# A minibinder against the C-terminal helices of a DUF2240 protein

The surface this binder covers lies toward the C-terminus of a DUF2240 family protein from Methanomassiliicoccales, where helices and short loops form a hydrophobic patch with a charged rim.

Target sequence: MTDEPMLCAAAFFRNKGKSVVTEKEFLMGISMDFRWMPYSDAKELLAALLAAKVVKRDGDLIRPAFDVAGADVPVAYRPPADLIRKAAPSRETDSMNFPQIIAFAEKHGMRKKDFISASNALQKRLGISPEAAGLIVLRDNGTDISEIAEKVYSGISRE

Starting binder, 79 residues: SPLRDAIAYFERELGKLEKVAGPEFDDLLDFLRRLLKRLKKMAADPNPDMAEATRIANKFVGVLLYAGPRIAAAIAANS

Computed backbone of the complex, before any changes:
């Protein structure tokens, strides 16, 4: 039986084509390049792999603690859902549409008319989606959008 | 042009993050710089693919909004 944390690490180093990476390369590779999980969850995964001695840290370098070439990694490997779910919250590609963002804005004290007007202006100015524009307007109004931003980031990254 | 306006806005937003981000965020900021470089290349193209420019701009916004709270949390943790 292949140890799932070991298989995940082997897939990472094979996909990178490297036998050593910096911690930053590991976290960005897991989250941005391969889109396996959000950045915060990639940090938890790294901590788990270090604790299990699947990888080892030498200063700011991360390297496998096992023979990567000997692991039987599928070509299209991705971590199983319960590994990702246990280490990190689930992420969906389409977390909120524009009407849902309007409702969130109203809940946090913004007038609907003003929110829509600001969002439309920013959308036209920047050539971005109405959802992206609306989230910028919320941030600029001081609304905590960190959870929404993680969901939007995951969806944008999978494109 | 909207593409030039987006580039100017994104440069300002990235600059705000660069002023305060610790070195642990260098790769994340480098990713934003790469997206911005792609937009700048497209702005110099006489016939840019505007659907692609929109996709890149949306990606920049998503990463920007993801990064801000994480950088702020790191600053708070070091206070």
């Amino acid at each position: 039986m292949t140890d799932e944390p070991m298989l995940c690490a082997a897939a990472f180093f094979r996909n990178k084509g490297k036998s050593v990476v910096t911690e930053k390369e590991f976290l960005m590779g897991i989250s941005m390049d391969f889109r396996w999980m959000p950045y915060s969850d990639a940090k938890e995964l790294l901590a788990a792999l270090l604790a299990a001695k699947v990888v080892k840290r030498d200063g700011d370098l991360i390297r496998p603690a096992f023979d990567v070439a000997g692991a039987d990694v599928p070509v299209a490997y991705r971590p199983p859902a319960d590994l990702i779910r246990k280490a990190a919250p689930s992420r969906e590609t389409d977390s909120m549409n524009f009407p849902q963002i309007i409702a969130f804005a109203e809940k946090h004290g913004m007038r609907k008319k003003d929110f829509i007007s600001a969002s439309n202006a920013l959308q036209k100015r920047l050539g971005i989606s109405p959802e992206a524009a609306g989230l910028i307007v919320l941030r600029d109004n001081g609304t905590d959008i960190s959870e929404i931003a993680e969901k939007v980031y995951s969806g944008i990254s999978r494109e | 042009s909207p593409l030039r306006d987006a580039i100017a806005y994104f440069e300002r937003e990235l600059g705000k993050l660069e002023k305060v981000a610790g070195p642990e965020f260098d790769d994340l900021l480098d990713f934003l710089r790469r997206l911005l470089k792609r937009l700048k290349k497209m702005a110099a193209d006489p016939n840019p693919d505007m659907a692609e420019a929109t996709r890149i701009a949306n990606k920049f916004v998503g990463v920007l909004l993801y990064a801000g709270p994480r950088i702020a949390a790191a600053i708070a943790a070091n206070s």

Helix 1 of the binder runs past target R125, L126 and R139. Helix 3 crosses target I128, A132 and I136 and also reaches Y153 and I156. Each variant carries one edit to the running best and is compared with it. All structures and binding outcomes here are computed by a model, and none is measured.

## 1. V61A

With V61A, computed binding goes down sharply. Binder V61, on helix 3, nestles among target I128, A132 and I136, whereas alanine only grazes A132 and I136. The binder shifts, and its T54 loses a hydrogen bond to the backbone of target G127. Valine's branched side chain probably fills a hydrophobic hollow and helps seat the helix.

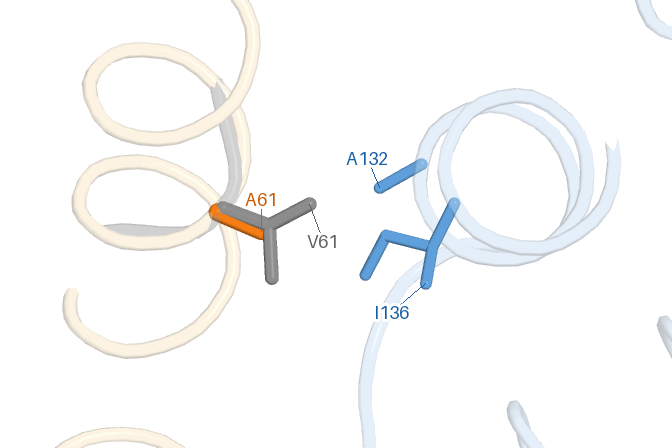
V61A beside target A132 and I136, with the old side chain in gray, the new one in orange and target residues in blue. The close-ups each come from a single predicted structure, whose polar contacts are dashed; the text follows the consensus of the predictions, so the two can differ.

## 2. D27W

D27W leaves predicted affinity about level and is not kept. On helix 2, the aspartate has no consistent partner, while tryptophan reaches a separate stretch of the target, W36, M37 and P38. The pose changes: binder N58 and G62 gain backbone hydrogen bonds to target Y153, but binder K59, V61 and V63 part from target I156, A132 and Y153, respectively. The gains and losses appear to cancel.

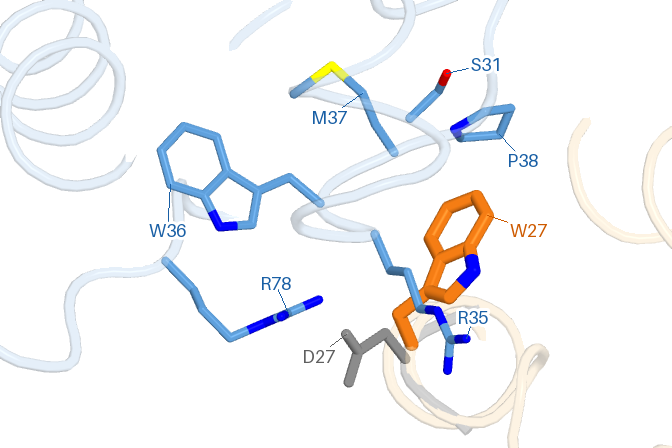
D27W near target W36, M37 and P38, with the old binder overlaid on the new pose.

## 3. R55H

Predicted affinity increases with R55H, and this variant becomes the running best. At this helix 3 position, arginine and histidine both merely brush target E159, so the contacts do not explain the gain.

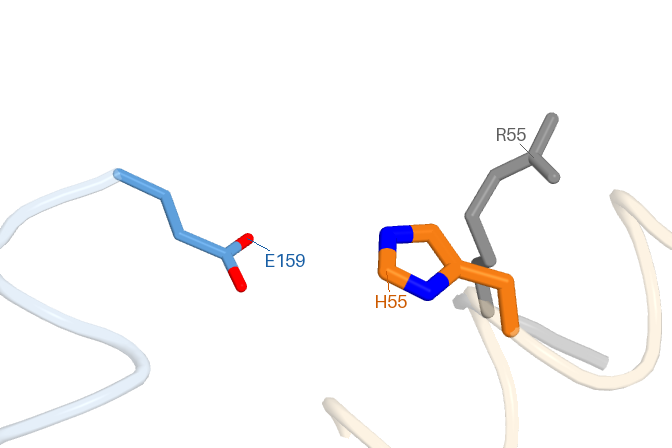
R55H next to target E159.

## 4. P2F

P2F makes little difference to computed binding, so the proline stays. At the start of helix 1, it skims target K124 through G127. Phenylalanine lies more firmly against L126 and G127, but binder D5 loses its contact with target R125, which may offset the added packing.

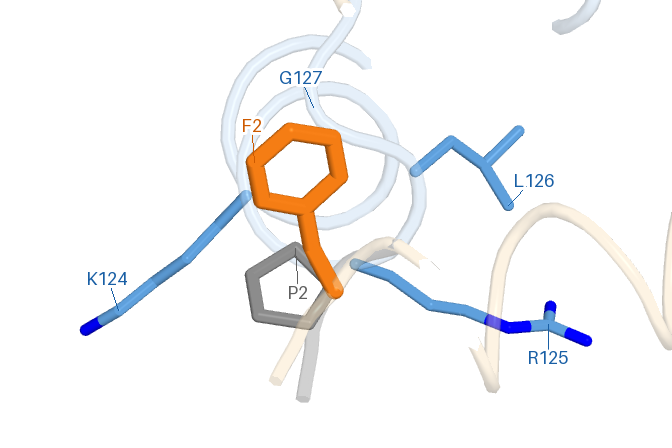
P2F alongside target K124, R125, L126 and G127, with the old binder overlaid on the new pose.

## 5. V63E

The V63E variant is far inferior by the score. On helix 3, valine rests against target Y153 and I156. Glutamate instead hydrogen-bonds to target S40, Y153 and the backbone of target Y39, in a shifted pose that separates binder L28 from Y153 and binder K59 from I156. The new polar bonds apparently cannot repay the lost packing and the cost of stripping water from a carboxylate.

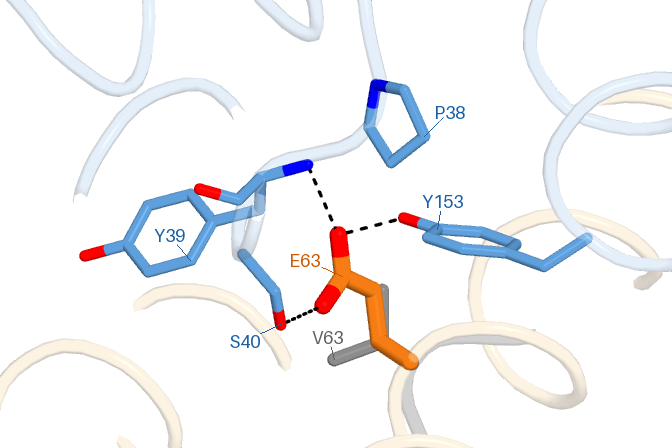
V63E among target P38, Y39, S40 and Y153, with the old binder overlaid on the new pose.

## 6. Y66I

Y66I brings a large decrease in predicted affinity. The tyrosine extends from helix 3 to lie against target E150 and Y153, while isoleucine finds no lasting contact. Binder N58 and G62 gain backbone hydrogen bonds to Y153, and N58 trades packing against target S129 for I156, but binder L28 and K59 lose their hold on Y153 and I156. A short, branched side chain seems unable to replace the ring's reach and flat face.

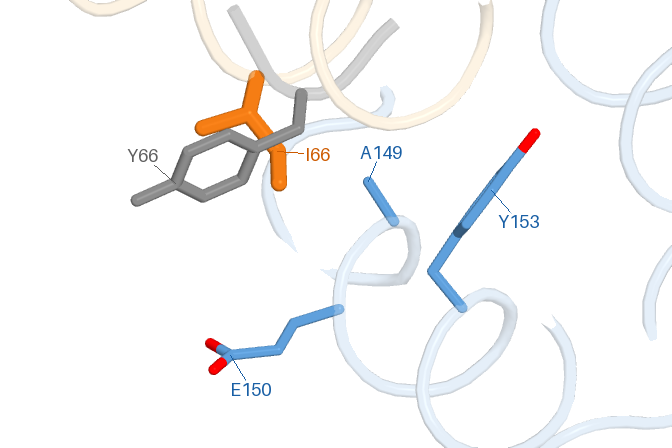
Y66I with target A149, E150 and Y153.

## 7. L65E

Computed binding goes down steeply with L65E. This helix 3 leucine sits against target L135, R139 and I145. Glutamate keeps those neighbours and adds a salt bridge to R139, yet binder D5, L28 and V63 lose contact with target R125, Y153 and I156, respectively. The site is largely hydrophobic, and burying a charge there probably costs more than the salt bridge returns.

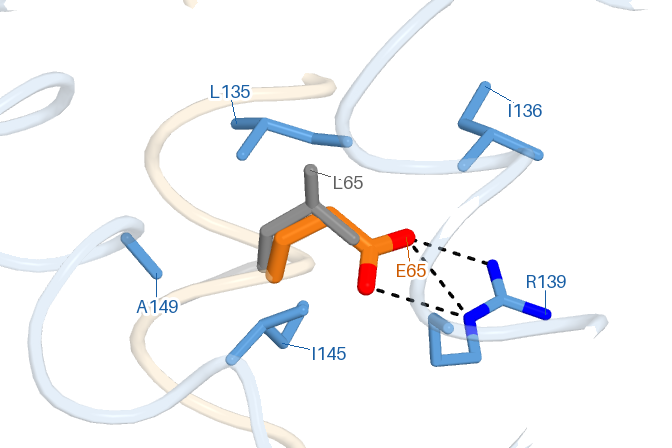
L65E amid target L135, I136, R139, I145 and A149.

## 8. Y9L

For Y9L, predicted affinity decreases greatly. From helix 1, the tyrosine lays its ring against target L126 and I136 and hydrogen-bonds to target R139. Leucine retains only L126. Elsewhere, binder P2 settles against L126, while binder V61 comes away from target I128. Hydrophobicity alone looks insufficient here, since leucine has neither tyrosine's length nor its polar tip.

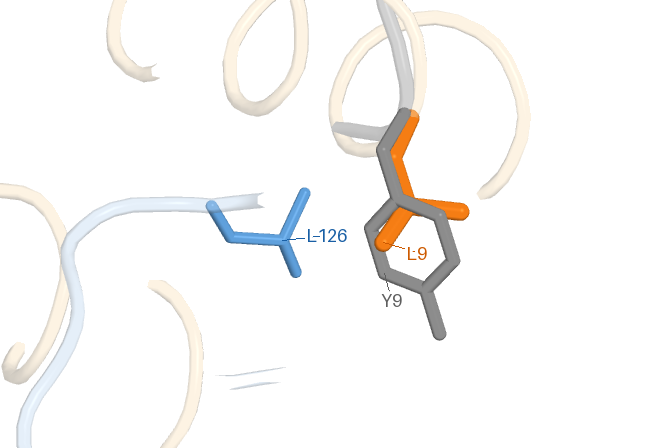
Y9L beside target L126, with the old binder overlaid on the new pose.

## 9. Y9S

Y9S is far inferior to the running best by the score. Serine offers a hydroxyl, but so close to the backbone that the bond to target R139 is gone. It also misses target I136 and hardly reaches L126. Taken with the leucine variant, this suggests that tyrosine works by covering hydrophobic surface while delivering its hydroxyl to the rim.

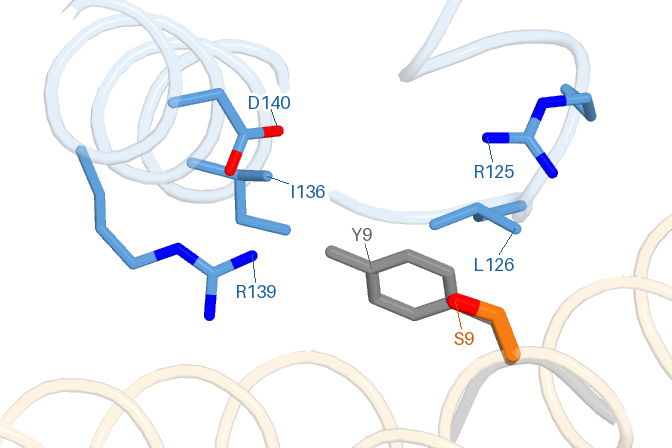
Y9S with target L126, I136, R139 and their neighbours.

## 10. K59L

The edit K59L sends computed binding down by a wide margin. The helix 3 lysine leans on target I156, a reminder that much of its side chain is hydrocarbon. Leucine makes only glancing contact with target Y153. The binder moves, its L28 and Y66 leave Y153, and its V63 leaves I156. Lysine's long, flexible chain may fit this edge in a way that branched leucine cannot.

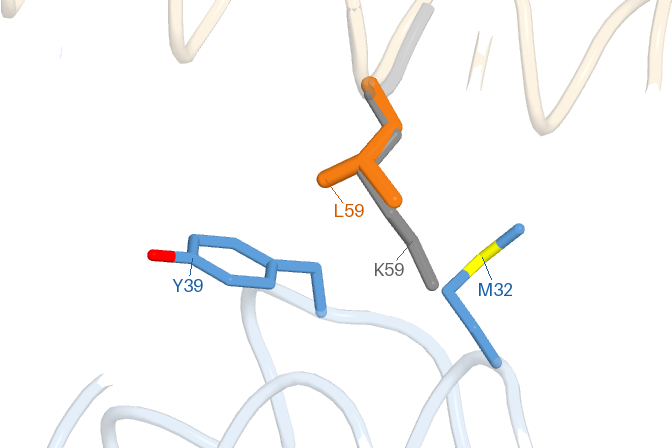
K59L with target M32 and Y39, the old binder overlaid on the new pose.

## 11. L28A

Predicted affinity decreases sharply with L28A. The leucine reaches from helix 2 to target Y153, whereas alanine has no stable contact, and binder V63 also loses target I156. L28 likely helps helix 3 enclose the target's aromatic ring, a job for which a methyl group is too small.

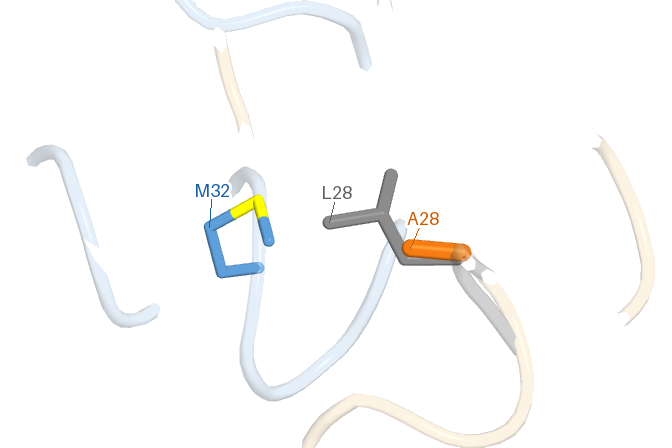
L28A with target M32, the old binder overlaid on the new pose.

## 12. D5N

The D5N variant is superior by the score, and the edit joins R55H in the running best. On helix 1, aspartate already lies against target R125. Asparagine keeps that contact and adds a hydrogen bond to the R125 backbone. Its amide can donate to a backbone carbonyl, which a carboxylate cannot, and this plausibly accounts for the gain. Binder R34 also comes near target R158, a pairing of positive charges that the design seems to tolerate.

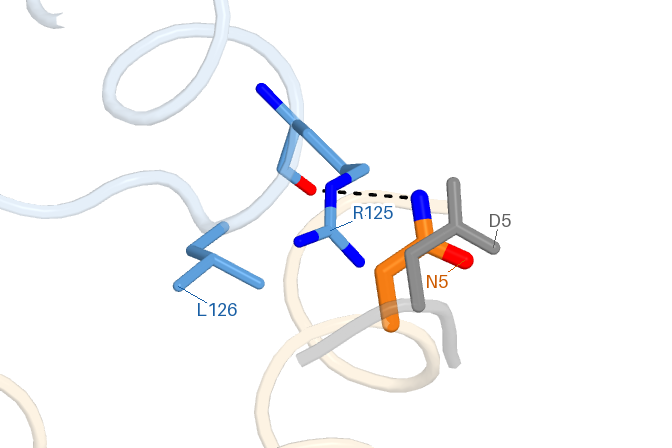
D5N next to target R125 and L126.

## 13. Y66L

With Y66L, computed binding goes down heavily. Leucine touches target A149 and E150 but gives up the tyrosine's contact with target Y153. The pose shifts and helix 2 loosens: binder D27 loses a salt bridge to target R158, and binder L28 and F31 separate from target Y153 and I156. Neither aliphatic replacement holds Y153, which points to a need for the aromatic ring.

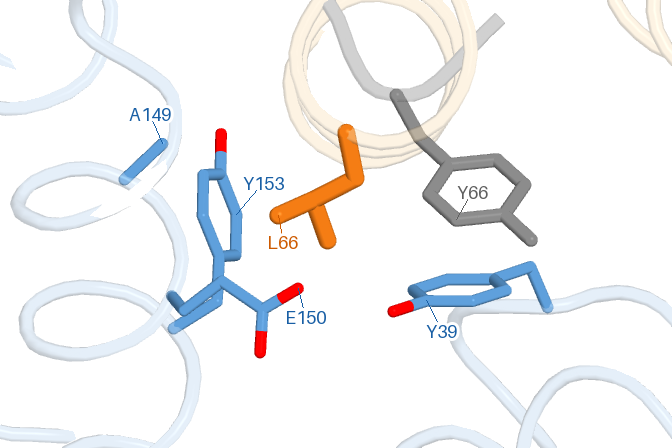
Y66L near target Y39, A149, E150 and Y153, with the old binder overlaid on the new pose.

## 14. V63I

V63I decreases predicted affinity. Isoleucine meets target Y153 and I156 just as valine does, so the differences lie on helix 2. There, binder D27 loses its salt bridge to target R158 and binder F31 leaves I156, although binder R34 also escapes the like charge of R158. The extra methyl group may crowd a site that valine already fills.

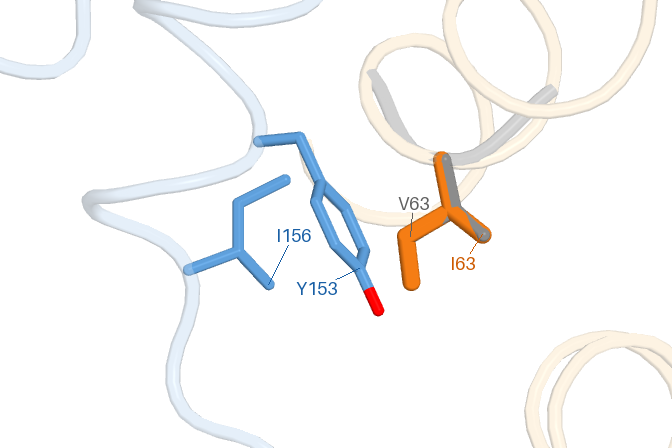
V63I against target Y153 and I156.

## 15. A6Y

By the score, A6Y is greatly inferior. The helix 1 alanine sits snugly against target L126. Tyrosine touches both L126 and target G127, but the adjacent binder N5 loses its packing against target R125. The helix probably runs too close to the target here to accept a large ring without disturbing its neighbours.

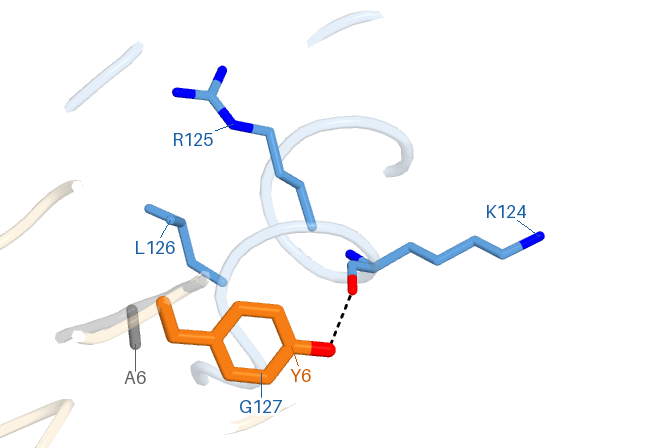
A6Y alongside target K124, R125, L126 and G127.

## 16. A57K

Computed binding goes down with A57K. On helix 3, alanine only just reaches target I128, while lysine lies along it and hydrogen-bonds to the backbone of target L126 and G127. Across the interface, however, binder D27 and R34 disengage from target R158, and binder F31 from target I156. The lost salt bridge and packing may outweigh the local gains.

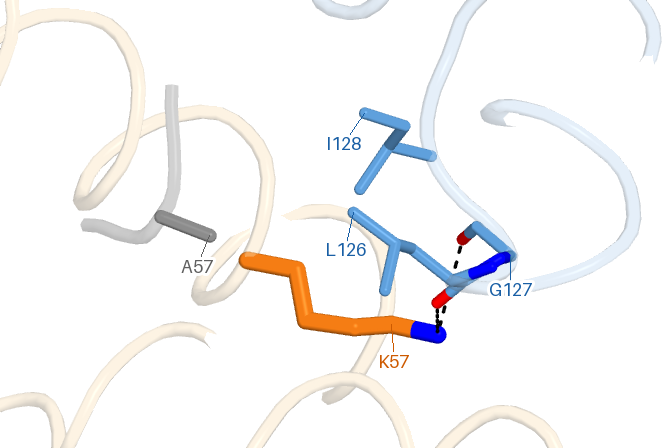
A57K beside target L126, G127 and I128.

## The resulting design

The overall best carries R55H and D5N. Its predicted affinity is far higher than that of the starting binder, and its interface is modelled with confidence.

Final sequence: SPLRNAIAYFERELGKLEKVAGPEFDDLLDFLRRLLKRLKKMAADPNPDMAEATHIANKFVGVLLYAGPRIAAAIAANS

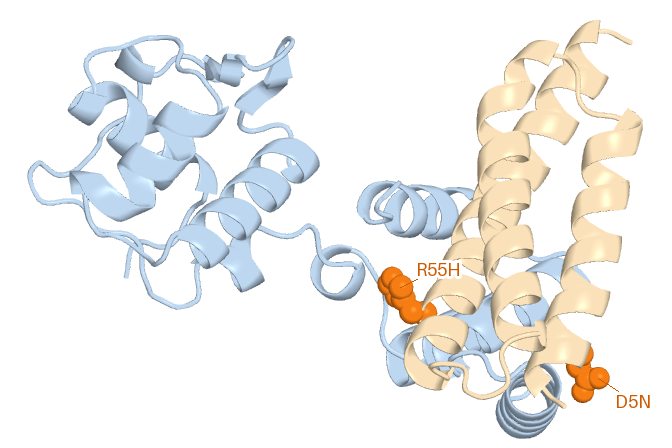
The whole final complex, with the target in pale blue, the binder in pale orange and the side chains from D5N and R55H as orange spheres.

## What this target wants

The predictions favor a closely fitted hydrophobic face on helix 3. Binder V61 fills the space among target I128, A132 and I136, and an uncharged L65 covers target L135 and I145. Around target Y153 and I156, they favor an aromatic ring at binder position 66, valine at 63 and a long, flexible lysine at 59, supported by leucine at 28 on helix 2.

On helix 1, they favor tyrosine at position 9 to span target L126, I136 and R139, a small residue at 6, and a neutral amide at 5 to bond with the backbone of target R125. Histidine is preferred to arginine at binder position 55, for no evident structural reason.

The predictions argue against trimming the side chains at binder positions 9, 28, 61 and 66, placing a carboxylate at 63 or 65, or adding bulk at 6, 57 or 63. A new local contact often comes at the expense of others, so each edit is best judged across the whole interface, with particular attention to the packing around target Y153 and I156.